The target was a DUF6957 family protein from Cobetia, possibly a single domain of it.

Target sequence: MTNNRQPYDCSVKDWLIISVDDNEVKGRYLYGIVVLDKTGRFDKDDYVFTSPILSIDEESSIVKTQNNNYQVLGQGKYVTYNFPQAILLKQFGVLS

Starting binder sequence: MSIPELWVINKQLYERLIQKGLPLKEYERIRDGIINVISIGKAQLADVQKREKKSKDKKEKAQLHKERKELYNLIDVAEFMLEYADQVIGKLQ

Backbone model:
């Protein structure tokens, strides 16, 4: 039994767990810098801004999203953005 | 339709989507537009992926790689907008 070896598709560093707090939209999302990608979507050091988070397992450091599972590496942050800020981050990988 | 043209359409949909106080029918039209951008984007993504695998030209593969990443980004942004649109519509029903 491999309970402490949860499957993941991608690992990320310098990650954010983003709560989008907007009157029209509320959700949580993962942002991070790609370290390892099993899916073929990313190059090294690309950013990812995920689909909505379904669960966070702190023991295994796995964040499950609607589309994929991510291992978060090292320290990260919890932040709150509105929808326009989240869209900018998703499209460009940085807030201006 | 080109990738830059899809971005223009998607930006116009975004700018309308974030306006407050539109009638329900208008948000439904915006949502349908977003769905169409996603559909066209996914069709182009499939074509670009196929051509990238087939290509033997280093410069062509690099350009197709760039287009593939651009299409992933466009589709991701549009899908996030669709989530927003669905929630706005849900509140108005």
């Amino acid at each position: 039994m491999t309970n402490n070896r949860q499957p993941y598709d991608c690992s990320v560093k310098d990650w954010l767990i983003i709560s989008v707090d907007d009157n029209e939209v509320k959700g949580r999302y993962l942002y991070g810098i790609v370290v390892l990608d099993k899916t073929g979507r990313f190059d090294k050091d690309d950013y990812v801004f995920t689909s909505p988070i379904l669960s966070i397992d702190e023991e295994s450091s796995i964040v499950k999203t609607q589309n994929n599972n991510y291992q978060v590496l090292g320290q990260g942050k919890y932040v709150t953005y509105n929808f326009p800020q989240a869209i900018l981050l998703k499209q460009f990988g940085v807030l201006s | 339709m080109s990738i830059p043209e899809l971005w223009v359409i998607n930006k116009q949909l975004y700018e309308r989507l974030i306006q407050k106080g539109l009638p329900l029918k208008e948000y439904e039209r915006i949502r349908d537009g977003i769905i169409n951008v996603i559909s066209i984007g996914k069709a182009q993504l499939a074509d670009v992926q196929k051509r990238e695998k087939k290509s033997k030209d280093k410069k062509e593969k690099a350009q197709l790689h760039k287009e593939r990443k651009e299409l992933y980004n466009l589709i991701d942004v549009a899908e996030f907008m669709l989530e927003y649109a669905d929630q706005v519509i849900g509140k108005l029903q």

All structures and changes in binding were predicted by computer, and none was measured in the lab.

The first candidate combined S55T, in a binder loop, with H65Y and M81K in helix 3, and it underperformed the starting design in silico. Position 55 stayed clear of the target, and Y65 kept the histidine's hydrogen bond to the target's D43. K81 leaned on the target's I87, which methionine had only grazed, perhaps bringing a charge too near a nonpolar surface. The binder's I18 and Y72 also lost their packing on the target's F83 and R41.

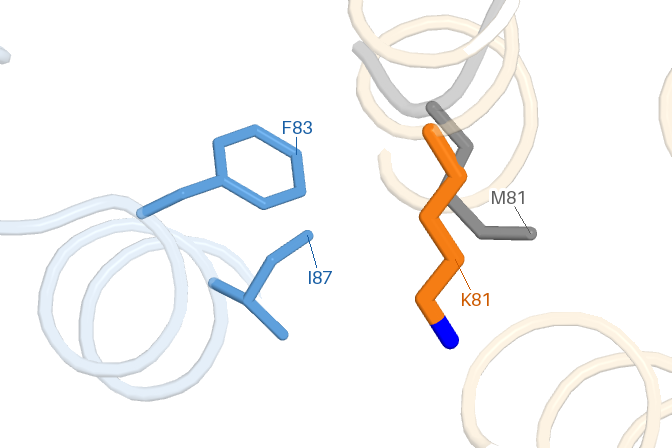
M81K near the target's F83 and I87, with the old side chain in gray, the new one in orange and target residues in blue. The close-ups each come from a single predicted structure, whose polar contacts are dashed; the text counts only contacts that most of the models share.

W7F in helix 1, paired with N73K in helix 3, gave a poorer predicted binder. The smaller ring at position 7 scarcely reached the target's Q91, on which tryptophan had rested. K73 gained a hydrogen bond to the target's Y47 but gave up the asparagine's bond to the Q91 backbone, so a weakened hold on Q91 was a plausible cause.

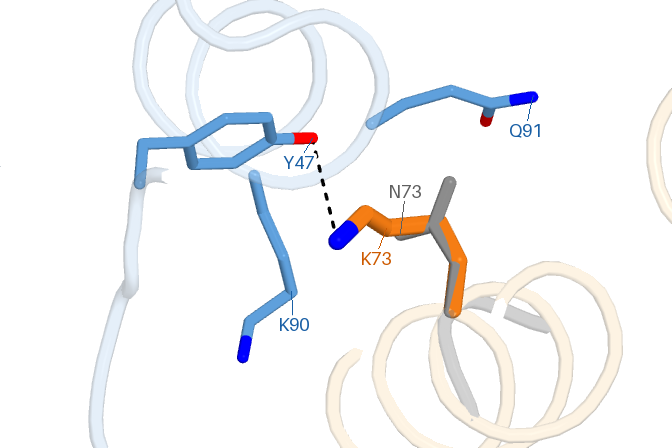
N73K beside the target's Y47, K90 and Q91.

With Y72W, D76Y and V77W, all in helix 3, predicted affinity fell sharply, and the model could not place the binder reliably. Y72 had lain against the target's R41, D76 had brushed its K90, and V77 had packed on its K90 and Q91. Three enlarged side chains probably crowded this face of the helix.

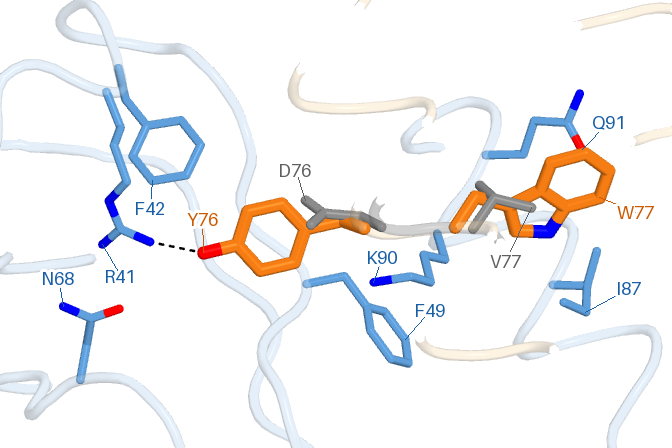
V77W and D76Y among target residues including R41, I87, K90 and Q91.

The helix 3 pair D76W and K91R was computed to be strongly unfavorable, leaving no dependable binding arrangement. Arginine preserved the charge of the lysine that had bonded to the backbone of the target's N23. Tryptophan was the more drastic change and the likelier problem, replacing a small acid near the target's positively charged K90.

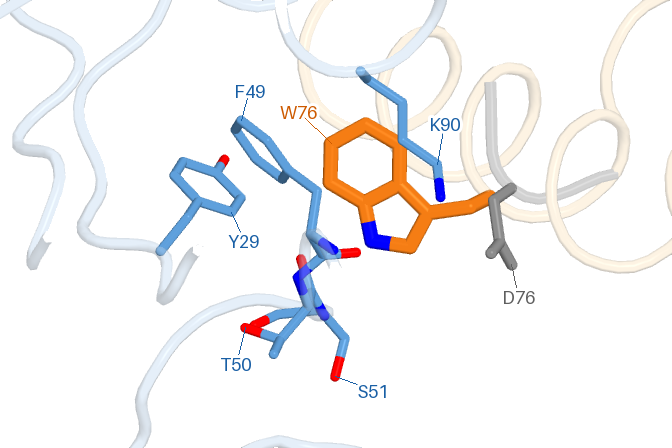
D76W with the target's Y29, F49, T50, S51 and K90.

A candidate carrying N10K in helix 1 and F80L in helix 3 outperformed the starting design in silico. N10 had made no lasting contact, whereas the longer lysine hydrogen-bonded to the target's Q91. L80 kept the phenylalanine's packing on the target's Y29, F83, A86, I87 and K90, losing only F49, and the binder's E83 settled against the target's P52. Leucine appeared sufficient for this largely hydrophobic patch, though the two contributions could not be separated. Both mutations were carried forward into the best design so far.

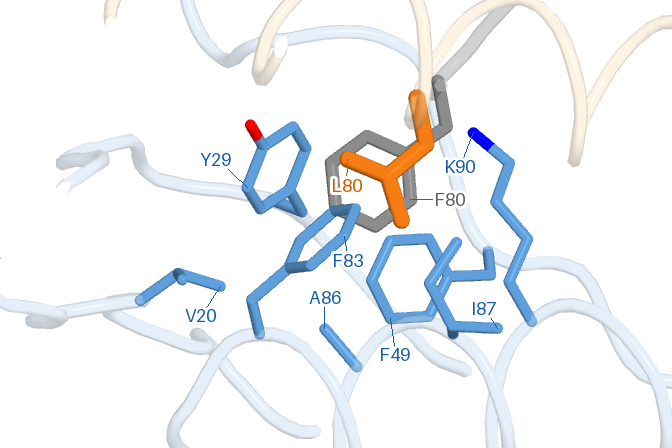
F80L surrounded by target residues including Y29, F49, F83, I87 and K90.

Y14H in helix 1 and V88A in helix 3 were together predicted to destabilize the complex severely. Histidine still touched the target's F83 and I87, but offered a smaller, more polar ring than tyrosine. Alanine nearly lost the valine's contact with the target's E24. The binder's L17 newly reached the target's F83, yet thinner packing at both mutated sites may have outweighed it.

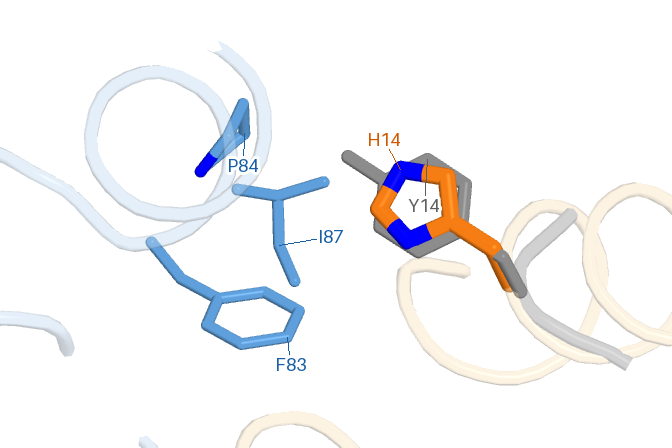
Y14H against the target's F83, P84 and I87.

Combining E79R and L80I in helix 3 produced a much poorer predicted binder. Position 79 only skimmed the target's N67 with either charge. Isoleucine gained the target's F49 but lost Y29 and A86, suggesting that a side chain branched close to the backbone fitted the patch less well. A new salt bridge from the binder's D76 to the target's K90 did not compensate.

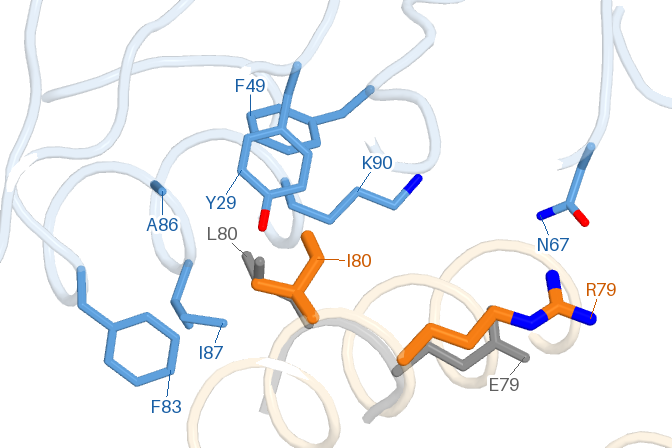
L80I and E79R with target residues including Y29, F49, N67 and A86.

The helix 3 mutations N73Q, M81Y and K91M underperformed badly in silico, and the binder's position became uncertain. They altered two residues that had bonded to target backbone, N73 at Q91 and K91 at N23, and put a large ring at the edge of the target's F83 and I87. Even the one-carbon extension at position 73 could have upset hydrogen-bond geometry.

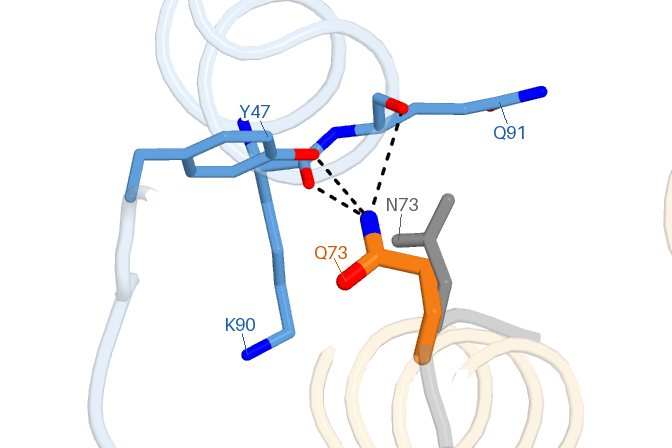
N73Q near the target's Y47, K90 and Q91.

Predicted affinity dropped steeply for K20A, in a loop, combined with N73W and Y84V in helix 3. No credible complex emerged. Alanine could not replace the lysine's salt bridge to the target's E24, and tryptophan was bulky for the site beside its Q91. Valine was probably too short to span the target's E24, V25 and F83 as tyrosine had.

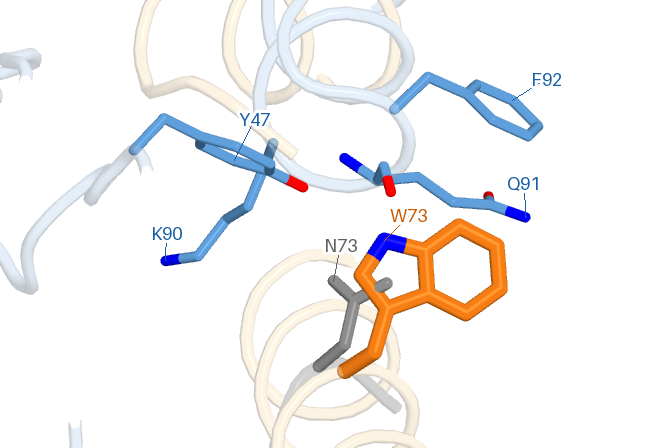
N73W, laid onto the earlier design's pose, with the target's Y47, K90, Q91 and F92.

The loop mutation P23S, together with V88R and K91L in helix 3, was predicted to stabilize the complex. Binder position 23 stayed out of contact. Valine had merely packed on the target's E24, but arginine formed a salt bridge with it, bonded to the target's N23 backbone and lay along N23 and V25. L91 traded the lysine's backbone bond for packing on E24, and the binder's Y84 gained a hydrogen bond to the target's N23. A long cation seemed well suited to this acidic loop, although no mutation was tested alone. All three joined the best design so far.

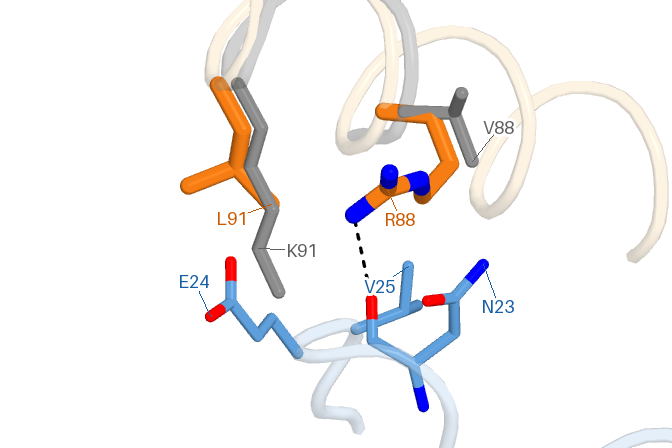
V88R and K91L beside the target's N23, E24 and V25.

K54A in helix 2 and E67Q in helix 3 left predicted affinity essentially unchanged. Neither position held a steady contact with the target before or after, consistent with these charges mattering little to recognition. The mutations were not kept.

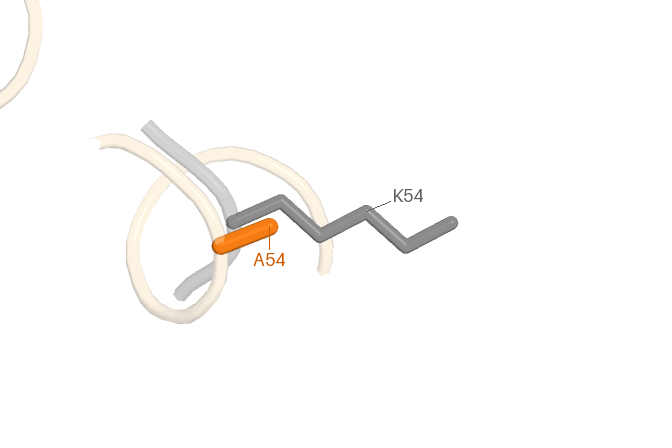
K54A, with no target residue close enough to be drawn.

Y14W in helix 1 with N73R in helix 3 was computed to be unfavorable relative to the best design so far. Tryptophan added the target's P84 to the tyrosine's contacts, but the binder's I18 came off the target's F83. Arginine, like lysine earlier, reached the target's Y47 and abandoned the Q91 backbone bond, which again hinted that the short amide fitted better.

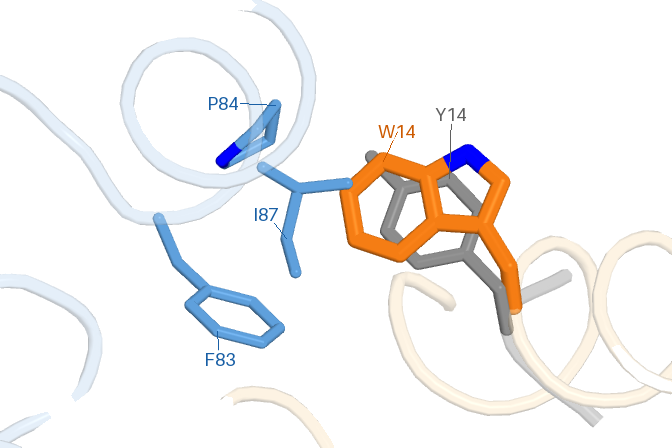
Y14W against the target's F83, P84 and I87.

A candidate with H65Y, Y84S and L91Q in helix 3 was a far poorer predicted binder. Y65 again preserved the bond to the target's D43. Serine bonded to the target's E24 backbone and still touched F83, but lost the tyrosine's contacts with N23 and V25. Glutamine gave up the leucine's packing on E24. Reduced coverage of this target loop offered the simplest explanation.

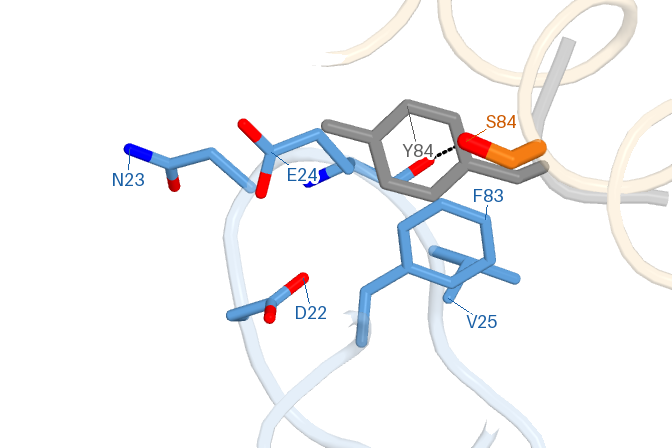
Y84S with the target's D22, N23, E24, V25 and F83.

Y14W in helix 1, this time with H65R and R88D in helix 3, caused a large fall in predicted affinity, and the model found no convincing fit. W14 had been accommodated before, while arginine at 65 replaced the histidine bonded to the target's D43. The charge reversal at 88 was the chief suspect, since it swapped the salt-bridge partner of the target's E24 for another acid.

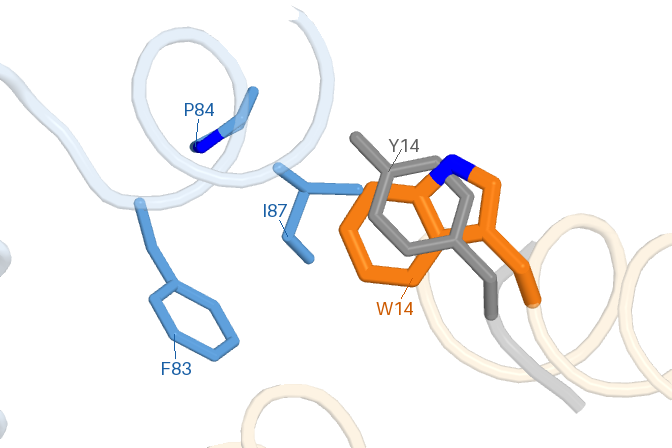
Y14W near the target's F83, P84 and I87.

Y27H in helix 2 and V77P in helix 3 underperformed in silico. Position 27 lost only a glancing contact with the target's N23. Proline kept the valine's packing on the target's K90 and Q91 but not I87, and the binder's N73 lost its bond to the Q91 backbone. Lacking a backbone NH, proline may have distorted this helical turn.

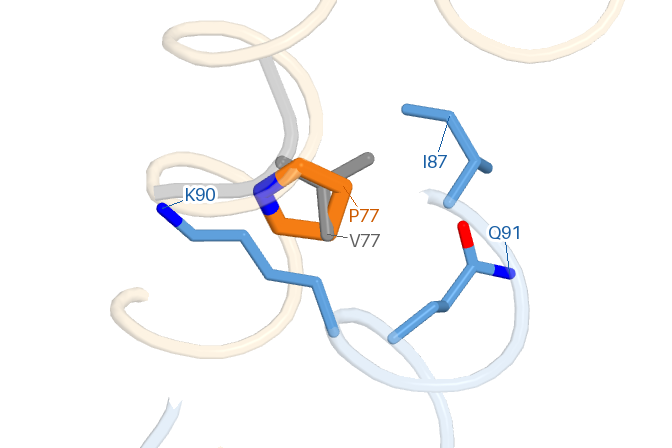
V77P beside the target's I87, K90 and Q91.

N73D, D76M and Q87K, all in helix 3, were computed to be highly unfavorable, with no well-defined complex. Aspartate lacked the asparagine's hydrogen-bond donor for the target's Q91 backbone. Methionine could not sustain the salt bridge that D76 by then made with the target's R41. Lysine displaced a glutamine that had packed on the target's V25 and bonded to its K26 backbone. Any of these could have contributed.

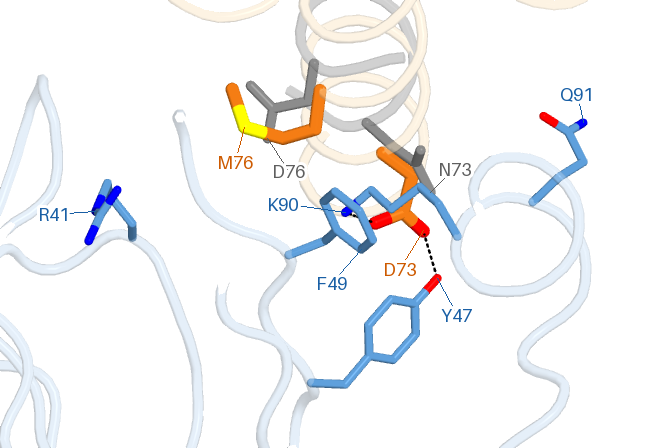
N73D and D76M among the target's R41, Y47, F49, K90 and Q91.

Reverting helix 1 with K10N while introducing L91R in helix 3 was predicted to destabilize the complex greatly. The hydrogen bond from position 10 to the target's Q91 vanished. R91 stayed on the target's E24 and bonded to its backbone, but the binder's V77 and L80 lost the target's I87 and F49, respectively. The result supported a role for K10 without isolating it.

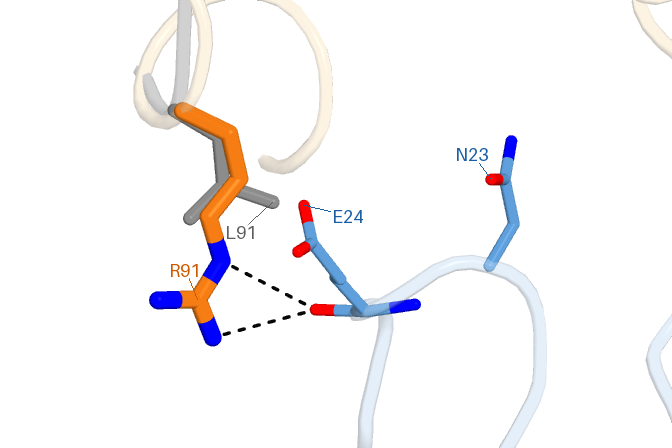
L91R next to the target's N23 and E24.

Y14K in helix 1, with E83S and Y84A in helix 3, yielded a much poorer predicted binder that could not be docked with confidence. Both tyrosines had packed on the target's F83, and the binder's E83 had bonded to the target's Y29. Removing two rings and shortening the acid probably stripped away too much of the interface.

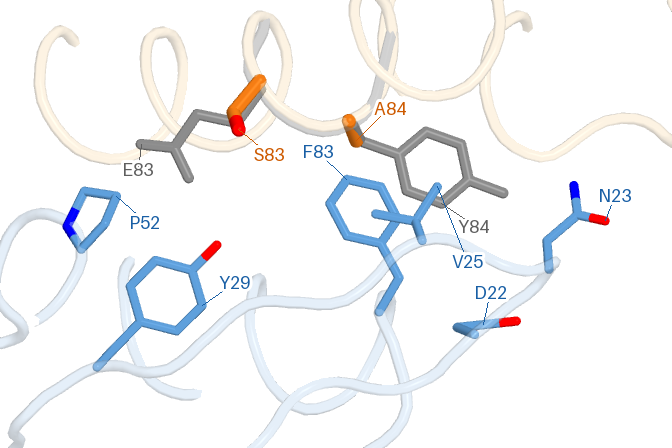
Y84A and E83S, laid onto the earlier design's pose, with target residues including N23, V25, Y29 and F83.

For I18W in helix 1 and Y84L in helix 3, predicted affinity fell a long way. Tryptophan kept the isoleucine's contact with the target's F83 and added P84, but the binder's L17 lost its own contact with F83. Leucine retained the target's V25 and F83 yet no longer reached N23, suggesting that hydrophobicity alone could not replace the tyrosine's length and hydroxyl.

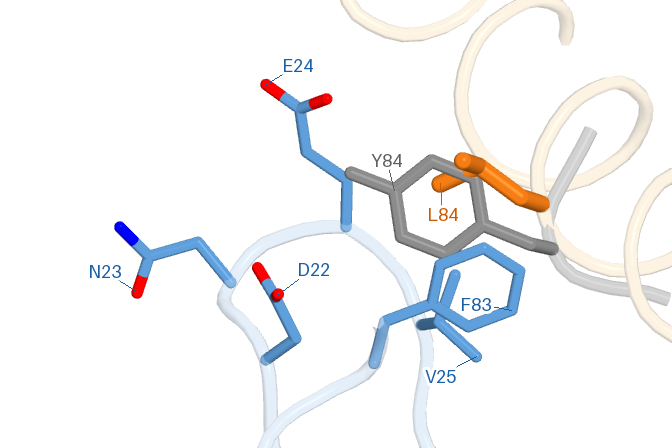
Y84L with the target's D22, N23, E24, V25 and F83.

The best design overall carried N10K, P23S, F80L, V88R and K91L. It was a far better predicted binder than the starting design, and its interface was modelled with confidence.

Final binder sequence: MSIPELWVIKKQLYERLIQKGLSLKEYERIRDGIINVISIGKAQLADVQKREKKSKDKKEKAQLHKERKELYNLIDVAELMLEYADQRIGLLQ

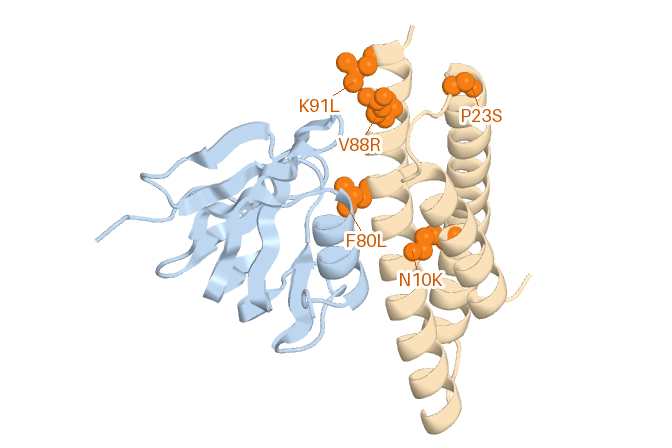
The final complex, with the target in pale blue, the binder in pale orange and side chains that differ from the start as orange spheres.

Because mutations always came in groups, preferences at single positions remained inferences. The predictions favored a hydrophobic center, with the binder's Y14, L17 and I18 covering the target's F83, and V77 and L80 meeting its I87 and K90. At the target's N23–V25 loop, they favored tyrosine at binder position 84 for packing and hydrogen bonding, a long cation at 88 and leucine at 91. The target's Q91 was best served by the binder's W7, K10 and short amide N73. Polar partners completed the surface: the binder's H65 and K69 for the target's acidic D43 and D46, D76 for its R41, E83 for its Y29, and Q87 for its K26 backbone. The predictions disfavored candidates with added bulk at binder positions 73, 76 or 77, proline at 77, isoleucine at 80, an acid at 88, or a replacement for either Y14 or Y84.